# Nanobody edits against a Leptospira leucine rich repeat protein

The target was a leucine rich repeat protein from Leptospira interrogans.

Target sequence: MSKIPSLEKSENLKTIRLENMKGLKDFKFLSDAPALEKFIFVDSNSQDPKDLLPLFKNKSLKEARVGFGSDKKNKVFRDYLNQYNLIECW

Starting nanobody, numbered sequentially like the target: EVQLVESGGGLVQPGGSLRLSCAASGRTDSIYLSGWFRQAPGKGRELVASIFRSSSSTYYPDSVEGRFTISRDNAKRMVYLQMNSLRAEDTAVYYCAARVPTPSGTPNDYWGQGTQVTVSS

Predicted starting complex, target first:
Amino acid sequence: MSKIPSLEKSENLKTIRLENMKGLKDFKFLSDAPALEKFIFVDSNSQDPKDLLPLFKNKSLKEARVGFGSDKKNKVFRDYLNQYNLIECW
Amino acid sequence: EVQLVESGGGLVQPGGSLRLSCAASGRTDSIYLSGWFRQAPGKGRELVASIFRSSSSTYYPDSVEGRFTISRDNAKRMVYLQMNSLRAEDTAVYYCAARVPTPSGTPNDYWGQGTQVTVSS
Repeated sequence: MSKIPSLEKSENLKTIRLENMKGLKDFKFLSDAPALEKFIFVDSNSQDPKDLLPLFKNKSLKEARVGFGSDKKNKVFRDYLNQYNLIECW
Repeated sequence: EVQLVESGGGLVQPGGSLRLSCAASGRTDSIYLSGWFRQAPGKGRELVASIFRSSSSTYYPDSVEGRFTISRDNAKRMVYLQMNSLRAEDTAVYYCAARVPTPSGTPNDYWGQGTQVTVSS
């Protein structure tokens, strides 16, 4: 099990890409990243879309894309993007 | 697989309008996101509009917002880009794009061959 520490001091971090994350369960660090604009979380089968809800508390975020190993789960996250008026990264 | 064909490009004076069309064929029911990109000489490809299939939510960068409008006609399998108040800097090859999902989140993107738009006095 892994935990990513707070990113509140990461003033120049605009893009986070996480891939093949097997043990990550605490996503609160996403809400604290002050300059985050793009978030990519792919090829990661052990999480559910609602685990990433802290992302939507982030006020600088513009775009995101996810892959939970399931088209159904991925669609749930895309529905969140629409609800929050965010776009999907190309 | 999906095939995309653009049309409607051409030569237009500054301040003019053009409407680009993108016809999709093949397995078009799997497309969840459509977009228009452009590429000017010596520059990278730039997104200028996108639209989600399910919600019809749209996106435009600041450089074209208020001047360009993306729309869909699901029955005809068409995506359109209405371009108004054209400027010399809008000169580019315009590409239609469509995105099909994958479980991994690395999507399959399909592209047309492009249509030239030239804005010149």

All structures and outcomes here were computed rather than measured, with changes in binding judged by how a model scored each predicted interface.

## Around the target's Glu88 and Trp90

The first mutant combined Ser34 to Gly in CDR1 with Arg99 to Phe in CDR3, and was far inferior by the score to the reference, initially the starting nanobody. Ser34 had only grazed target Trp90. Arg99, though close to the target's like-charged Arg65, had formed a salt bridge with Glu88, hydrogen bonded to the Cys89 backbone and packed against Trp90. Phenylalanine cannot supply those polar contacts, but with two edits and no reliable pose, the cause remained open.

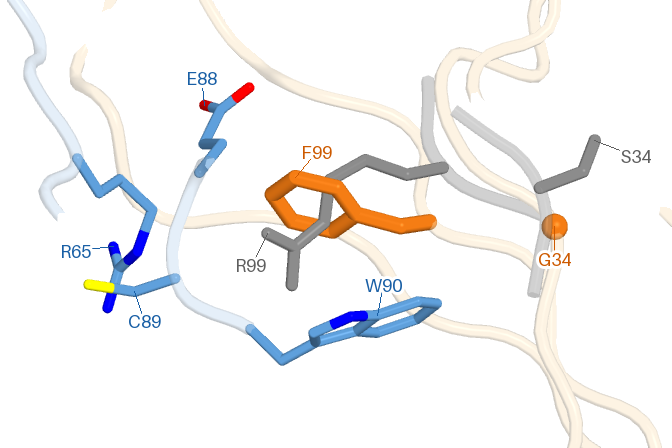
Arg99 to Phe and Ser34 to Gly near target Arg65, Glu88, Cys89 and Trp90, with old side chains gray, new ones orange and target residues blue. Only one of the repeated predictions is pictured each time, with dashes for its possible hydrogen bonds; the text follows the consensus of the predictions, so the two can differ.

Tyr32 to Trp, in CDR1, was predicted to weaken binding. Both rings lay against target Arg78 and Glu88, but only tyrosine hydrogen bonded to Glu88, suggesting that its hydroxyl mattered.

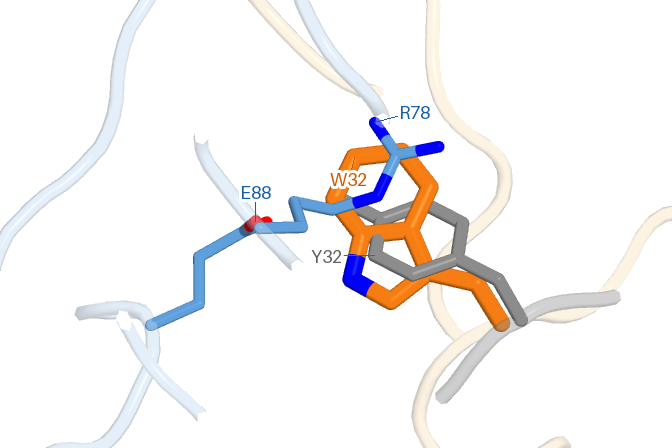
Tyr32 to Trp beside target Arg78 and Glu88.

The calculation strongly disfavored Arg99 to Leu, and the complex could not be placed with confidence. Leucine could offer target Trp90 a hydrophobic surface, but presumably could not replace arginine's bonds to Glu88 and Cys89.

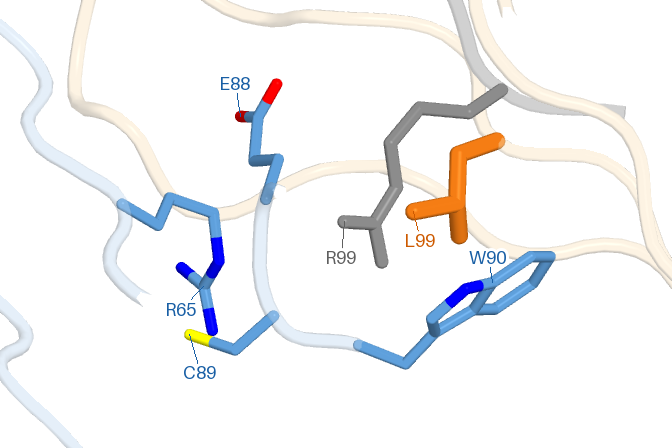
Arg99 to Leu beside target Arg65, Glu88, Cys89 and Trp90.

## The CDR3 loop

Pro107 to Ala was predicted to weaken binding greatly, leaving no dependable pose. Proline had rested against target Arg65. Its ring also restricts the backbone, so alanine may have cost both packing and loop shape.

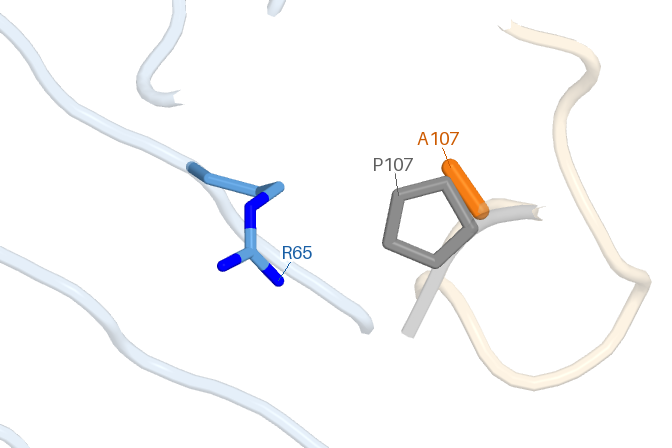
Pro107 to Ala near target Arg65, with the mutant laid onto the reference pose.

Gly105 to Asp was superior by the score and became the reference. Glycine's backbone had hydrogen bonded to target Arg65. Aspartate instead packed against Gly67 and Gly69 and hydrogen bonded to Asn74 and the backbone of Phe68 and Gly69. Backbone NH groups suit a carboxylate, and these bonds apparently outweighed both the nearby negative charge of target Asp43 and the loss of some contacts from binder Thr102 and Pro103. Binder Ser50 also gained a hydrogen bond to target Trp90.

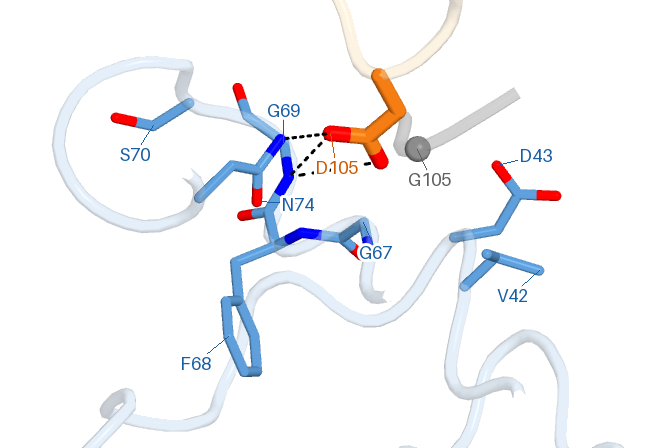
Gly105 to Asp among target Asp43, Gly67, Phe68, Gly69 and Asn74.

Arg99 to Lys was heavily disfavored by the calculation. Lysine kept the bond to the target's Cys89 backbone and the packing on Trp90, but touched Glu88 without forming a salt bridge. Binder Ser50 lost its bond to Trp90 as well. Positive charge alone seemed insufficient here.

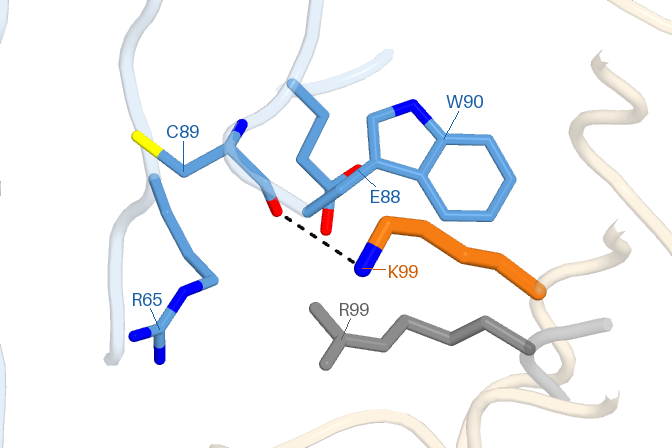
Arg99 to Lys beside target Arg65, Glu88, Cys89 and Trp90.

## CDR1, CDR2 and their neighbors

Leu33 to Gln, in CDR1, left predicted binding essentially unchanged and was not retained. Leucine had packed against target Ile87 and Trp90, whereas glutamine packed against Glu88 and Trp90 and hydrogen bonded to the Glu88 backbone. Binder Ser57 gained contacts while Phe52 lost some, so the exchanges may have cancelled.

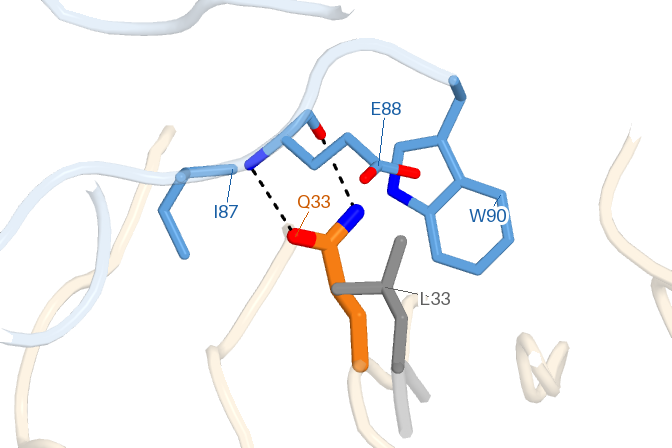
Leu33 to Gln beside target Ile87, Glu88 and Trp90.

A mutant pairing Ser54 to Phe in CDR2 with Arg99 to Lys was inferior by the score. Position 54 hardly reached target Asn82 with either side chain. Lys99 kept only its packing on target Trp90, which binder Asp109 no longer touched. The missing polar bonds could explain the decline, though not why it was milder than with lysine alone.

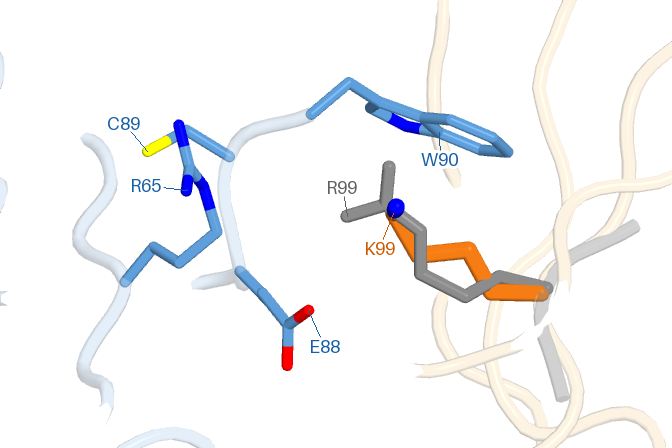
Arg99 to Lys near target Arg65, Glu88, Cys89 and Trp90.

Predicted binding weakened sharply with Tyr32 to Arg, and no trustworthy pose emerged. Arginine might have paired with target Glu88, but it removed the aromatic ring and would have put positive charge near target Arg78. Together with the tryptophan mutant, this suggested that both ring and hydroxyl were useful.

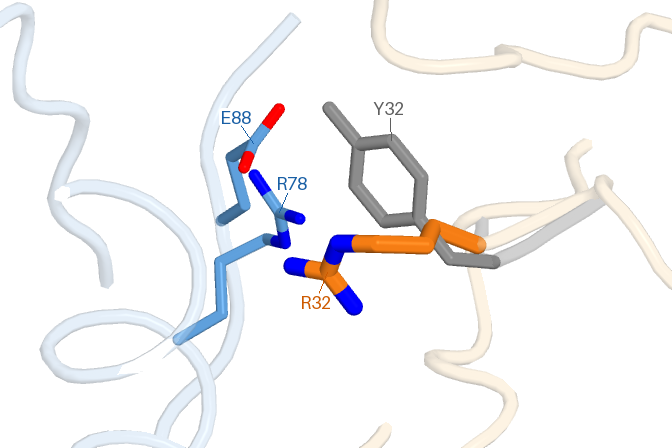
Tyr32 to Arg near target Arg78 and Glu88, with the mutant laid onto the reference pose.

Ser57 to Thr in CDR2, together with Asp109 to Trp in CDR3, was far inferior by the score. Ser57 had packed against target Asn85, and Asp109 against Trp90. Either larger side chain might have crowded its neighbors, but the pose was too uncertain to tell.

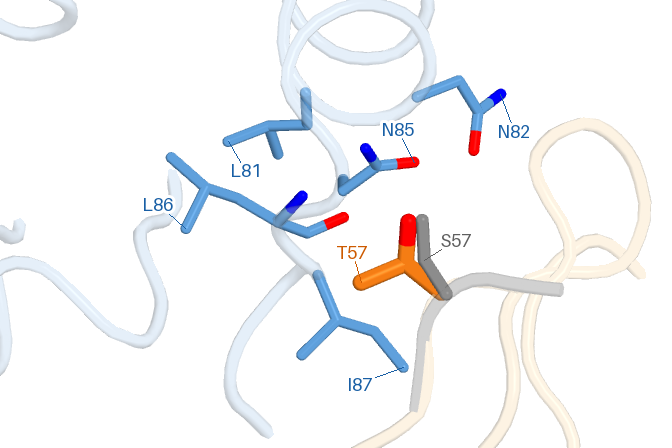
Ser57 to Thr near target Asn82, Asn85 and Leu86, with the mutant laid onto the reference pose.

Leu33 to Gln combined with Tyr59 to Leu in CDR2 was favored by the calculation, and both edits entered the reference. Gln33 again bonded to the target's Glu88 backbone, while Leu59 touched the same target residues as tyrosine had: Lys62, Glu63 and Ile87. Binder Ser50 gained packing on Ile87, and Phe52 lost several contacts. Because the glutamine alone had been neutral, the gain probably came from Leu59 or from the pairing, although the contacts did not clearly explain it.

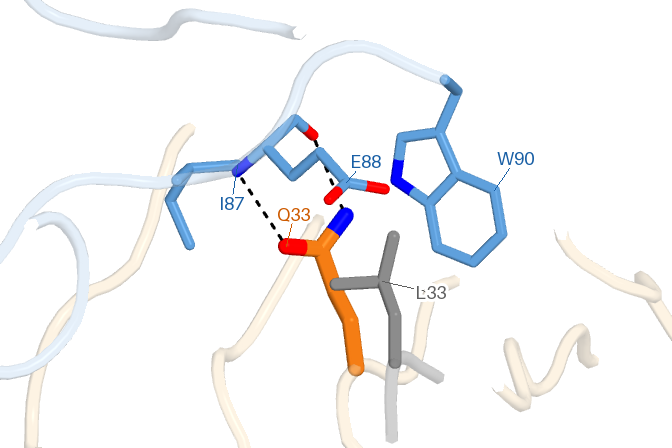
Leu33 to Gln near target Ile87, Glu88 and Trp90.

Ser56 to Gly, in CDR2, was predicted to strengthen binding and was carried forward. Neither residue made a lasting contact with the target. However, binder Phe52 regained packing on target Leu81, and Ser57 gained a hydrogen bond to Asn85. Glycine permits backbone angles that other residues resist, and may have let the loop settle more closely.

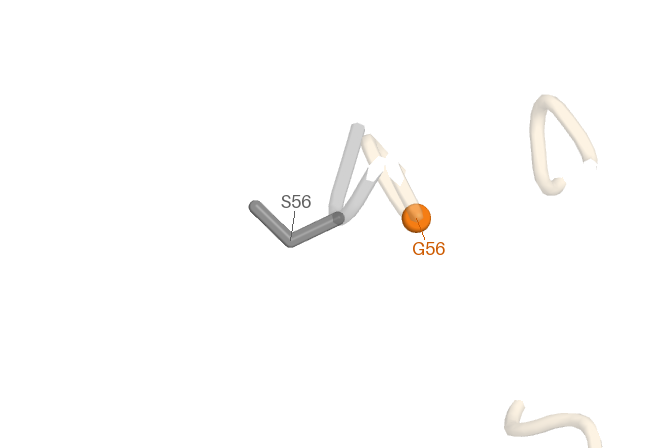
Ser56 to Gly, with no target residue near enough to be drawn.

## CDR3 and CDR2 along the target's helix and loops

The calculation strongly disfavored Pro101 to Glu in CDR3. Proline had only brushed target Asp71 and Arg78, whereas glutamate formed a salt bridge with Arg78. Binder Ser55 lost its packing on target Asn82, but the contacts hardly accounted for so large a decline. Proline's rigidity may have been worth more than the new charge pair.

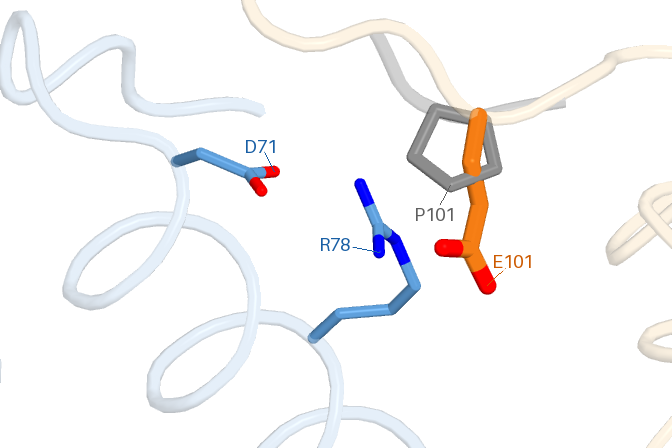
Pro101 to Glu near target Asp71 and Arg78.

Ser57 to Asn with Arg99 to Lys was predicted to weaken binding. Asn57 gave up serine's hydrogen bond to target Asn85 for bonds to the backbone of Asn82 and Leu86. This time Lys99 preserved the Glu88 salt bridge and the Cys89 and Trp90 contacts, although binder Gln33 lost its packing on Trp90. The two edits could not be separated, but a missing salt bridge could not explain every lysine mutant's decline. Arginine's broad, flat guanidinium group may simply have fitted better.

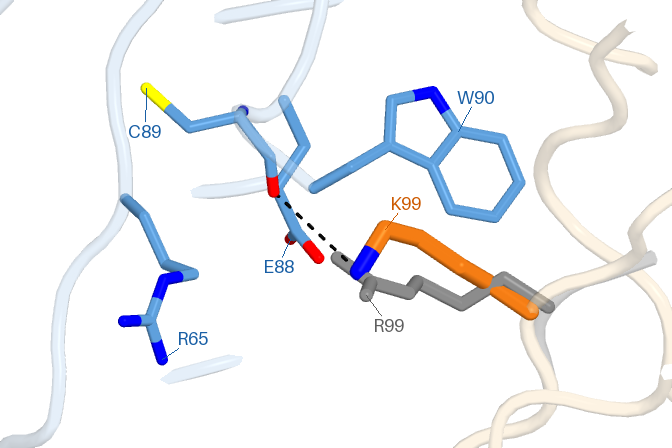
Arg99 to Lys alongside target Arg65, Glu88, Cys89 and Trp90.

Thr106 to Gly, in CDR3, was far inferior by the score. Threonine had barely reached target Arg65, and glycine only skimmed Val66, Gly67 and Asn74. The whole pose shifted: binder Arg99 gained contacts with target Glu88, but Gln33 lost its own, and framework Leu47 left Trp90. Threonine's branched side chain may have steadied the loop.

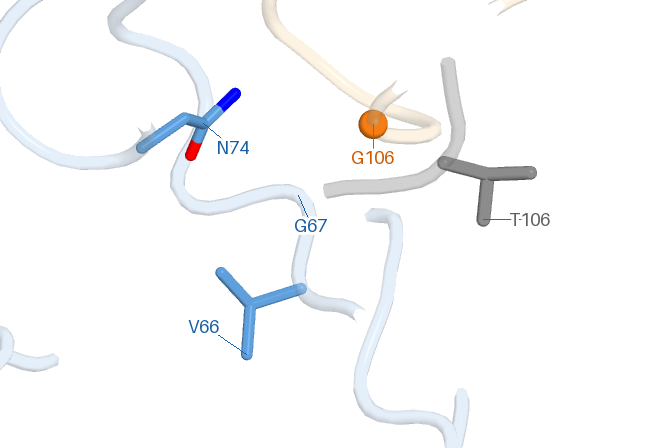
Thr106 to Gly near target Val66, Gly67 and Asn74, with the old binder laid onto the new pose.

Pro101 to Tyr was predicted to weaken binding severely, and gave no credible pose. Proline's light contact with target Asp71 and Arg78 left little packing to lose. As with glutamate, the likelier cost was its constraint on the backbone.

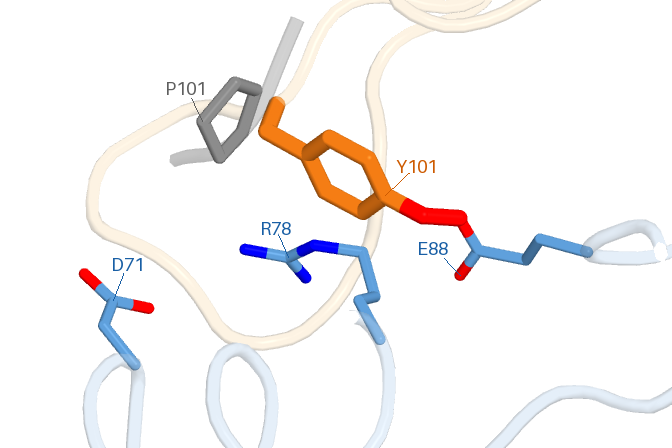
Pro101 to Tyr near target Asp71, Arg78 and Glu88.

Thr58 to Val in CDR2 with Asp105 to Asn in CDR3 was strongly disfavored, and the binder's placement became uncertain. Thr58 had scarcely touched target Ile87, while Asp105 had bonded to Asn74 and the Phe68 and Gly69 backbone. Asparagine trades one accepting oxygen for a donor group and could have disrupted that network, though the valine's effect was not isolated.

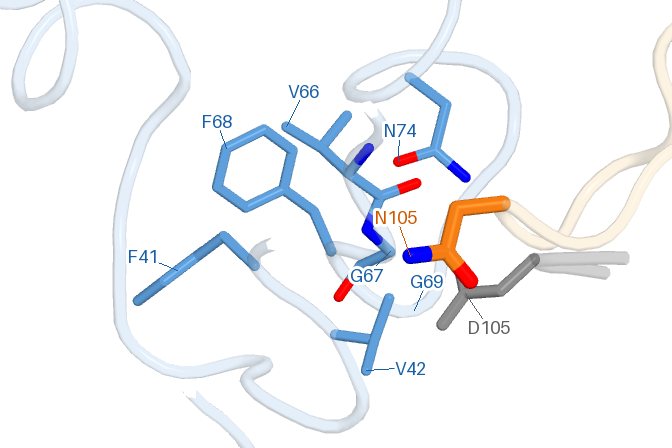
Asp105 to Asn near target Gly67, Phe68, Gly69 and Asn74, with the mutant laid onto the reference pose.

## What the target wants from a binder

The best design carried Leu33 to Gln, Ser56 to Gly, Tyr59 to Leu and Gly105 to Asp. It was far superior to the start by the score, and its interface was predicted with confidence.

Final sequence: EVQLVESGGGLVQPGGSLRLSCAASGRTDSIYQSGWFRQAPGKGRELVASIFRSSGSTLYPDSVEGRFTISRDNAKRMVYLQMNSLRAEDTAVYYCAARVPTPSDTPNDYWGQGTQVTVSS

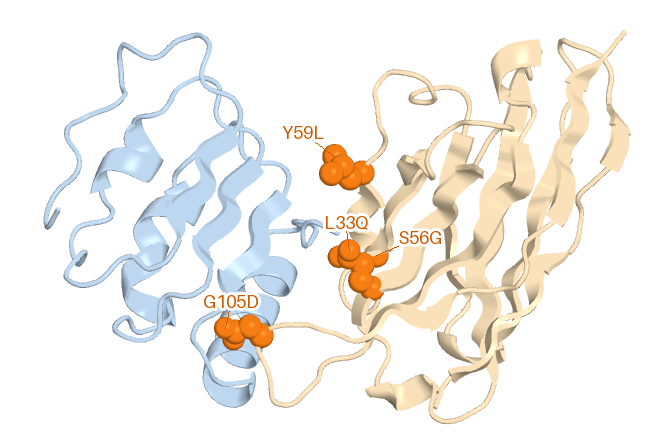
The whole final complex, with the target pale blue, the binder pale orange and side chains that differ from the start as orange spheres.

The predictions favored a binder that surrounded target Trp90, here with Gln33, Phe37, Leu47, Ser50, Ala97, Arg99 and Asp109. They favored arginine at binder position 99 for target Glu88 and the Cys89 backbone, tyrosine at 32 for Arg78 and Glu88, and aspartate at 105 for Asn74 and the Phe68 and Gly69 backbone. In CDR2, the favored arrangement had glycine at 56, Phe52 against target Leu81 and Asn82, small polar serines bonding to Asn82 and Asn85, and Leu59 against Lys62, Glu63 and Ile87, alongside Gln33 in CDR1.

The predictions argued against replacing binder Arg99, even with lysine, or Tyr32, even with tryptophan. They also favored leaving Pro101, Thr106 and Pro107 intact, since these residues touched little of the target but probably held CDR3 in shape.